Researcher: How does the starting design, a 92-residue minibinder, sit on late competence development protein ComFB?

Target sequence: MSLRDAIDNFYERLVADAIEATREQTDNADYLTDVMCVALNRLPTRYYRHSIDMMFYLADEELKDMKDKSLAAVRAARAFVSEHRRE

Starting binder: SEKLMKKLVKEARKRVLKEKKKSKDIEKYIDLFVRLLSDFFKENGISSKFYEKIISKLKKKLKERGFPQGKKLIEKPISAKEFAKIIEEVLN

Predicted starting complex, target first:
């Protein structure tokens, strides 16, 4: 097993969820991919190896805080990408 | 959908029952289950909100069966068959 396959960043899940929750009908995949990259680069990392640590033991209060930060990062990323589109 | 949930129940039971050793560490079964859930939801595009509901039900069922709640569960013996029944209750 590759070391890369043995770990994950929990914020990837949270940002993807935040993007889906705020998706607009005019959004295309390229735009949203740029948004995801920008949002992730503005968040701390939360790497884990054992899924139980994030998916079972993570305190509800901490999960809510991480979700709130992810939503805020997505909103900021949407503004940034819209202003700096590569088209 | 109900068809996807039945597939999940069948696969989860199969993997838990494949553990030939009795586990004195329920965390091993929980880790196997949450990993299966994560992969299943990602592969089928299912919202993480359903995952959270399932985990909430799991915690409730574990509390009812006398597993204390906290940052880490107290290691307590459980058979693969007993855990598989919990999975069925949680997912149905």
């Amino acid at each position: 097993m590759s070391l890369r396959d043995a770990i994950d960043n929990f914020y990837e899940r949270l940002v993807a969820d935040a993007i889906e929750a705020t998706r607009e009908q005019t959004d295309n995949a390229d735009y949203l991919t740029d948004v995801m990259c920008v949002a992730l680069n503005r968040l701390p990392t939360r790497y884990y190896r054992h899924s139980i640590d994030m998916m079972f033991y993570l305190a509800d209060e901490e999960l809510k805080d991480m979700k709130d930060k992810s939503l805020a990062a997505v909103r900021a990323a949407r503004a940034f990408v819209s202003e700096h589109r590569r088209e | 959908s109900e068809k996807l949930m039945k597939k999940l129940v069948k696969e989860a039971r199969k993997r838990v029952l494949k553990e030939k050793k009795k586990s004195k560490d329920i965390e091993k079964y929980i880790d196997l289950f949450v990993r299966l859930l994560s992969d299943f939801f990602k592969e089928n595009g299912i919202s993480s909100k359903f995952y959270e509901k399932i985990i909430s039900k799991l915690k409730k069922k574990l509390k009812e069966r006398g597993f204390p709640q906290g940052k880490k569960l107290i290691e307590k013996p459980i058979s693969a068959k007993e855990f598989a029944k919990i999975i069925e209750e949680v997912l149905n």

Modeller: Every structure and binding outcome here is computed, not measured. The binder's second and third helices cover target I52, M55 and F56. Around that hydrophobic patch, binder E27, S38 and S48 hydrogen-bond to target Y57, R13 and D17 respectively, and binder E52 pairs with target K67.

Researcher: The first round makes E27Y in helix 2, with S48I and Y51E in helix 3. What happens?

Modeller: A predicted loss. The mutations alter hydrogen-bonding partners of target Y57 and D17 and remove a ring from target M55. No reliable pose emerges, so the start remains the working design.

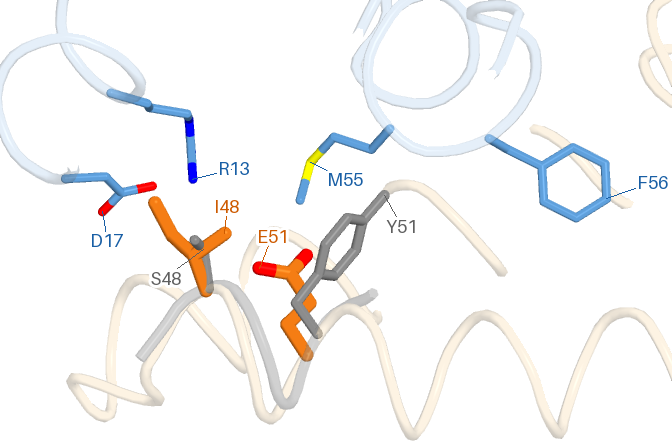
S48I and Y51E on the earlier pose near target R13, D17 and M55, with old side chains gray, new ones orange and target residues blue. Here and below, any dashes link polar atoms that lie close in one sampled model; some don't hold up in repeat predictions, and the text doesn't count them.

Researcher: What about the loop mutation K71F?

Modeller: Predicted binding drops. The lysine only grazed target Y57, and with phenylalanine the placement becomes uncertain. That slim contact hardly explains it.

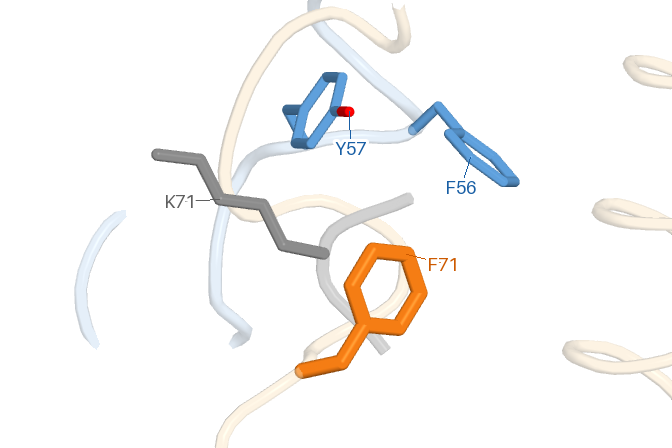
K71F beside target F56 and Y57.

Researcher: And Y51H, with K71R and L73F in the loop?

Modeller: Another predicted loss, with no dependable pose. Histidine offers target M55 a smaller, more polar ring, while the loop residues had little contact to lose. The effects can't be separated.

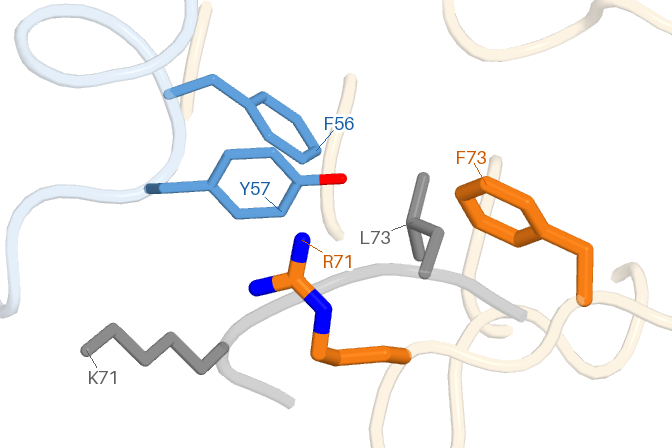
K71R and L73F on the earlier pose, near target F56 and Y57.

Researcher: Does I46V, in the loop before helix 3, matter?

Modeller: The prediction is essentially unchanged. Neither side chain keeps a steady contact with the target, and isoleucine stays.

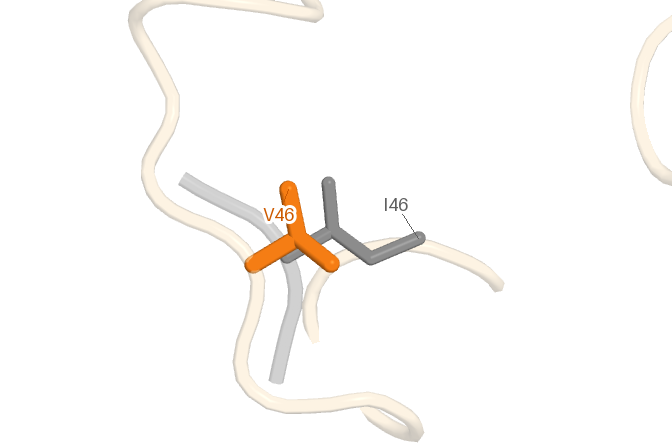
I46V, with no target residue close enough to draw.

Researcher: Next come K20L in helix 1, K22G just after it, V34I in helix 2, and Y51E.

Modeller: A predicted gain, and all four enter the working design. Binder E51 still lies against target M55 and adds a salt bridge to target R13. Binder I34 meets target S51, I52 and M55, as valine did, and binder D31 gains a hydrogen bond to target S51's backbone. Binder positions 20 and 22 make no steady contact. The charge pair may help, but it isn't isolated, and Y51E also featured in the first round's loss.

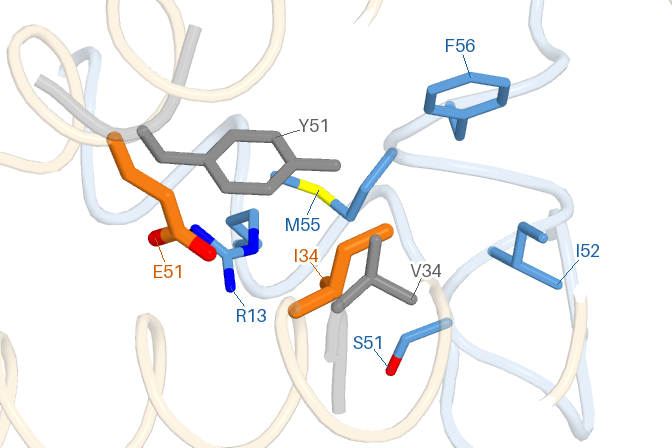
V34I and Y51E near target R13, S51, I52 and M55.

Researcher: How do E51Q, E52K and K59A fare, all in helix 3?

Modeller: They bring a large predicted loss, and no trustworthy pose. The salt-bridge partners of target R13 and K67 become neutral and positive respectively. Alanine also removes the lysine side chain that rested on target F56, at a position hydrogen-bonded to its backbone.

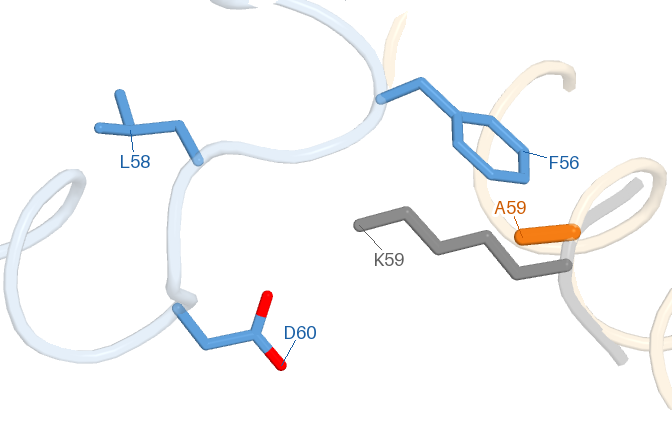
K59A on the earlier pose, near target F56, L58 and D60.

Researcher: What of R35A in helix 2, with S48T and E51R?

Modeller: Predicted binding falls steeply, leaving the pose unresolved. Binder R35 only brushed target S51, and threonine keeps the hydroxyl that served target D17. I suspect repulsion between the new arginine and target R13.

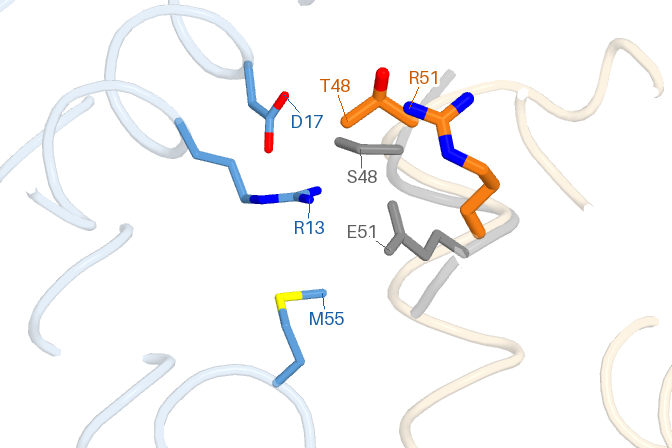
E51R and S48T on the earlier pose, near target R13, D17 and M55.

Researcher: Suppose we make I30W and R35L in helix 2, L62W in helix 3, and K71W.

Modeller: The predicted loss is large. Binder I30 and L62 both lay against target F56, and tryptophans may crowd it; the other positions had only glancing contacts. Without a credible pose, that remains a guess.

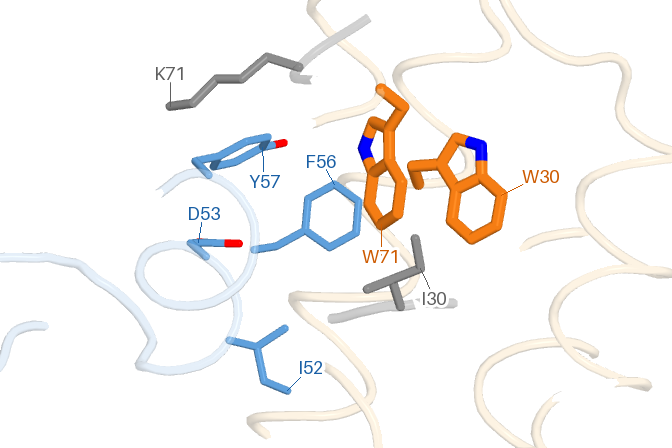
K71W and I30W near target I52, D53, F56 and Y57.

Researcher: And I74S alone, in the loop?

Modeller: That is a predicted gain, and it joins the working design. Neither residue steadily touches the target, so direct contacts don't explain it. The loop may settle differently, since binder K71 and L73 now rest on target Y57 and F56.

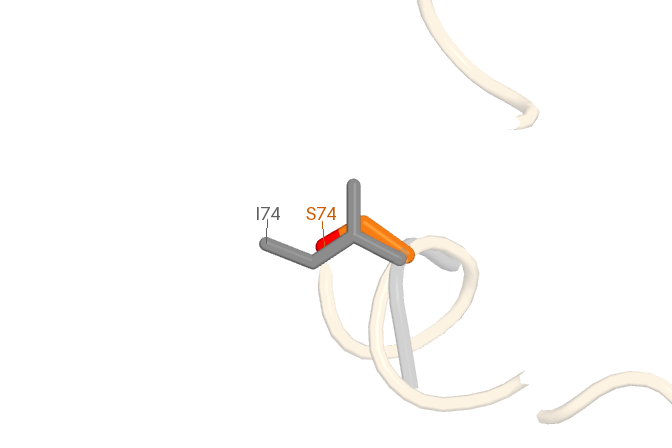
I74S, with no target residue close enough to draw.

Researcher: What follows from E27K and D31L in helix 2, plus L73I?

Modeller: A heavy predicted loss, with no settled placement. Binder E27 hydrogen-bonded to target Y57, and binder D31 to the backbone of target S51 and I52, which a leucine side chain cannot do. Isoleucine also reshapes a contact with target F56.

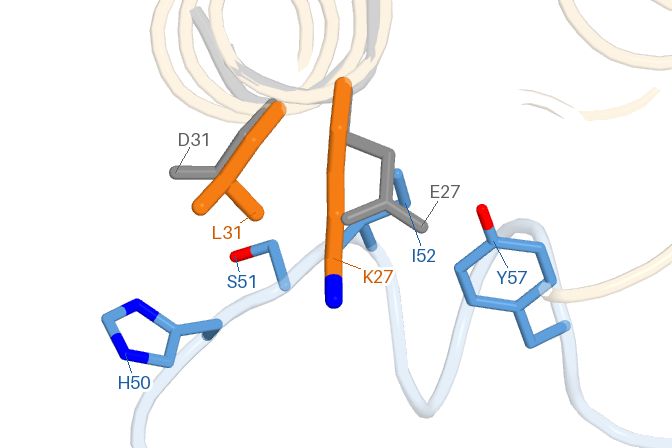
D31L and E27K on the earlier pose, near target H50, S51, I52 and Y57.

Researcher: How about D31I and K71R, with I55R and L58E in helix 3?

Modeller: Predicted binding suffers badly, and the pose is uncertain. Binder I55 covered target M55 and F56, and binder L58 also met F56. Burying charges there is probably costly, though aspartate's hydrogen bonding goes too, and the contact with target Y57 is altered.

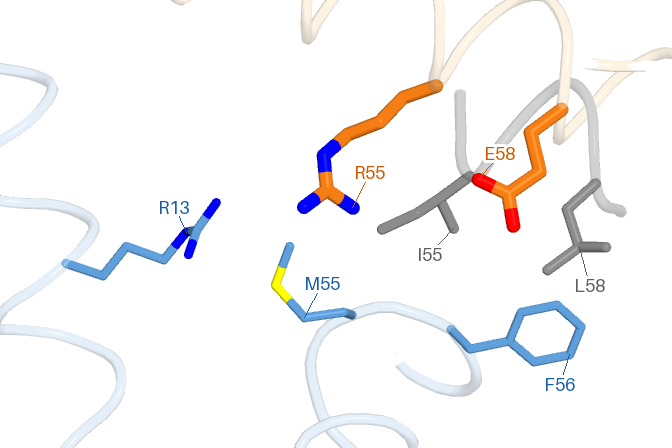
I55R and L58E on the earlier pose, near target R13, M55 and F56.

Researcher: Then D31G, E51K, L62T and K71Y?

Modeller: Again a large predicted loss without a convincing pose. Glycine can destabilize a helix, lysine reverses the charge facing target R13, threonine offers target F56 less hydrophobic surface, and tyrosine replaces the lysine on target Y57. Any could contribute.

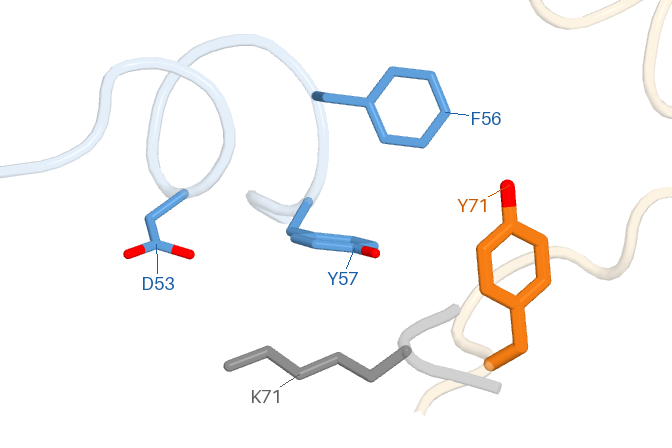
K71Y on the earlier pose, near target D53, F56 and Y57.

Researcher: What do I30M, D31T, S48E and L73V do?

Modeller: They produce a large predicted loss. The binder shifts: its T31 bonds to target Y57, and its E48 trades target D17 for a salt bridge with R13. Binder M30 keeps target F56 but loses I52, and binder V73 lets go of F56. The new polar contacts apparently don't compensate.

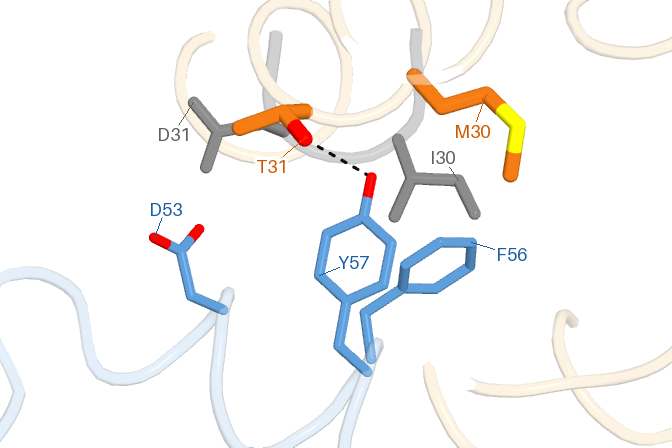
D31T and I30M near target D53, F56 and Y57, with the old binder laid onto the new pose.

Researcher: And E27Y, I30L and S48I together?

Modeller: A large predicted gain, making this the working design. Where serine only hydrogen-bonded to target D17, binder I48 nestles against target F10, R13, D17 and M55, and bonds to D17 through its backbone. Binder S47 also bonds to target D17, while binder K42 reaches target R13 and binder I34 adds target F56.

Binder Y27 keeps only target I52, binder L30 keeps only target F56, and binder D31 loses its hydrogen bonds. The broader hydrophobic contact plausibly outweighs this, though credit is shared. E27Y and S48I were both in the first round's loss, so context seems to matter.

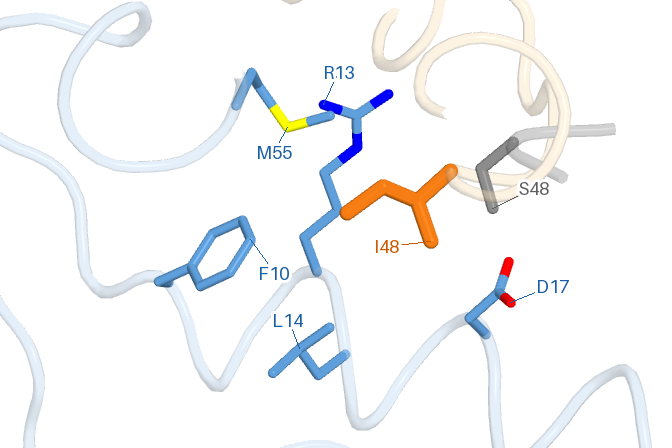
S48I among target F10, R13, L14, D17 and M55.

Researcher: What does F40Y do in helix 2?

Modeller: It causes a large predicted loss. Neither ring steadily contacts the target, and binder D31 even gains contacts with target H50 and I52. The interface doesn't explain it; perhaps the hydroxyl disturbs the binder's own packing.

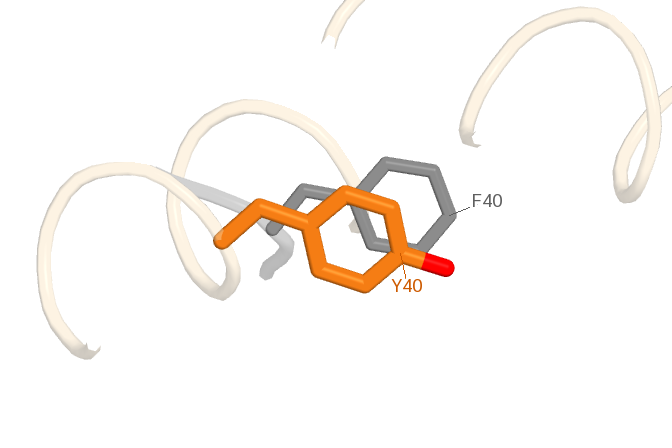
F40Y, with no target residue close enough to draw.

Researcher: How about L30F, D31P, E51M and the loop mutation S47N?

Modeller: Predicted binding drops sharply, with no reliable pose. Proline may distort helix 2, beside a bulkier residue facing target F56. Methionine cannot form the salt bridge to target R13, and asparagine changes the partner of target D17.

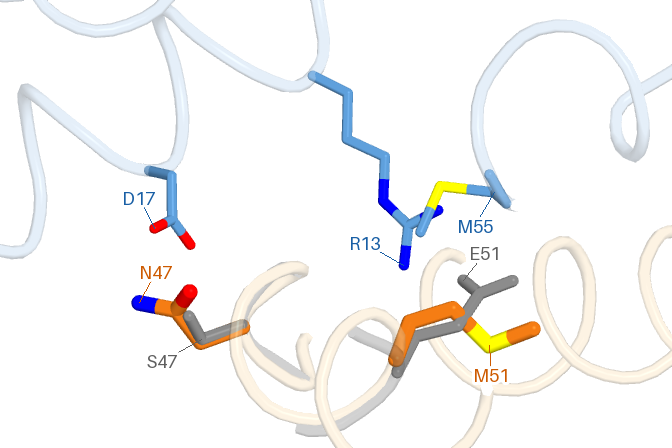
E51M and S47N on the earlier pose, near target R13, D17 and M55.

Researcher: And I48N by itself?

Modeller: A large predicted loss. Asparagine holds none of isoleucine's contacts and the binder slides, its Y27 meeting target D53 and Y57 while its K42 and S47 release target R13 and D17. This single mutation suggests that the hydrophobic side chain anchors the pose.

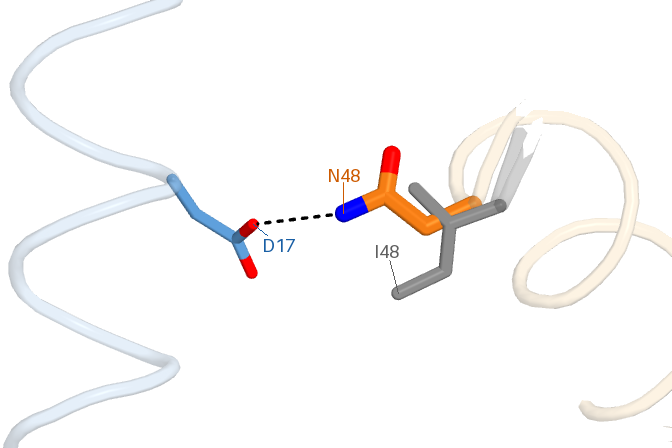
I48N near target D17, with the old binder laid onto the new pose.

Researcher: What about S38D in helix 2?

Modeller: The result is a predicted loss. Serine only skimmed the target, whereas aspartate forms a salt bridge with target R13 and a hydrogen bond with target S51. The contacts don't account for the drop, though shedding water from a charge beside binder E51 could be costly.

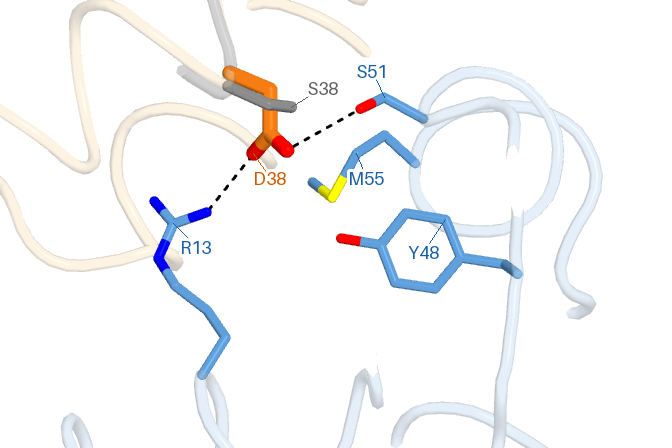
S38D near target R13, Y48, S51 and M55.

Researcher: Which design comes out best, and what does this target want?

Modeller: The working design carrying K20L, K22G, E27Y, I30L, V34I, S48I, Y51E and I74S, a large predicted gain over the start, with a confidently modelled interface.

Final binder: SEKLMKKLVKEARKRVLKELKGSKDIYKYLDLFIRLLSDFFKENGISIKFEEKIISKLKKKLKERGFPQGKKLSEKPISAKEFAKIIEEVLN

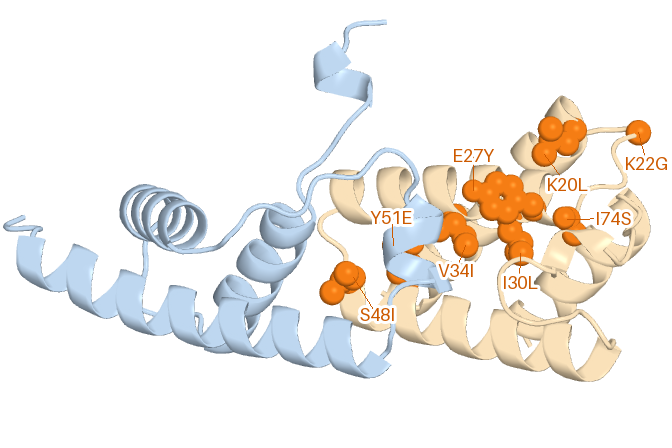
The final complex, with the target pale blue, the binder pale orange and side chains that differ from the start as orange spheres.

Modeller: The predictions favor aliphatic side chains over target M55 and F56, supplied by binder L30, I34, I55, L62 and L73, with binder Y27 on target I52. The best-supported anchor is binder I48, against target F10, R13, D17 and M55. Around these, they favor acids at binder 51 and 52 facing target R13 and K67, and hydrogen bonds from binder S47 to target D17 and binder K59 to target F56's backbone.

They disfavor the single mutations I48N, S38D, F40Y and K71F. Less certainly, because these came in groups, they argue against positive charge at binder 51 or 52, charges or tryptophans over the hydrophobic patch, and helix breakers at binder 31. Extra contacts alone don't guarantee a predicted gain.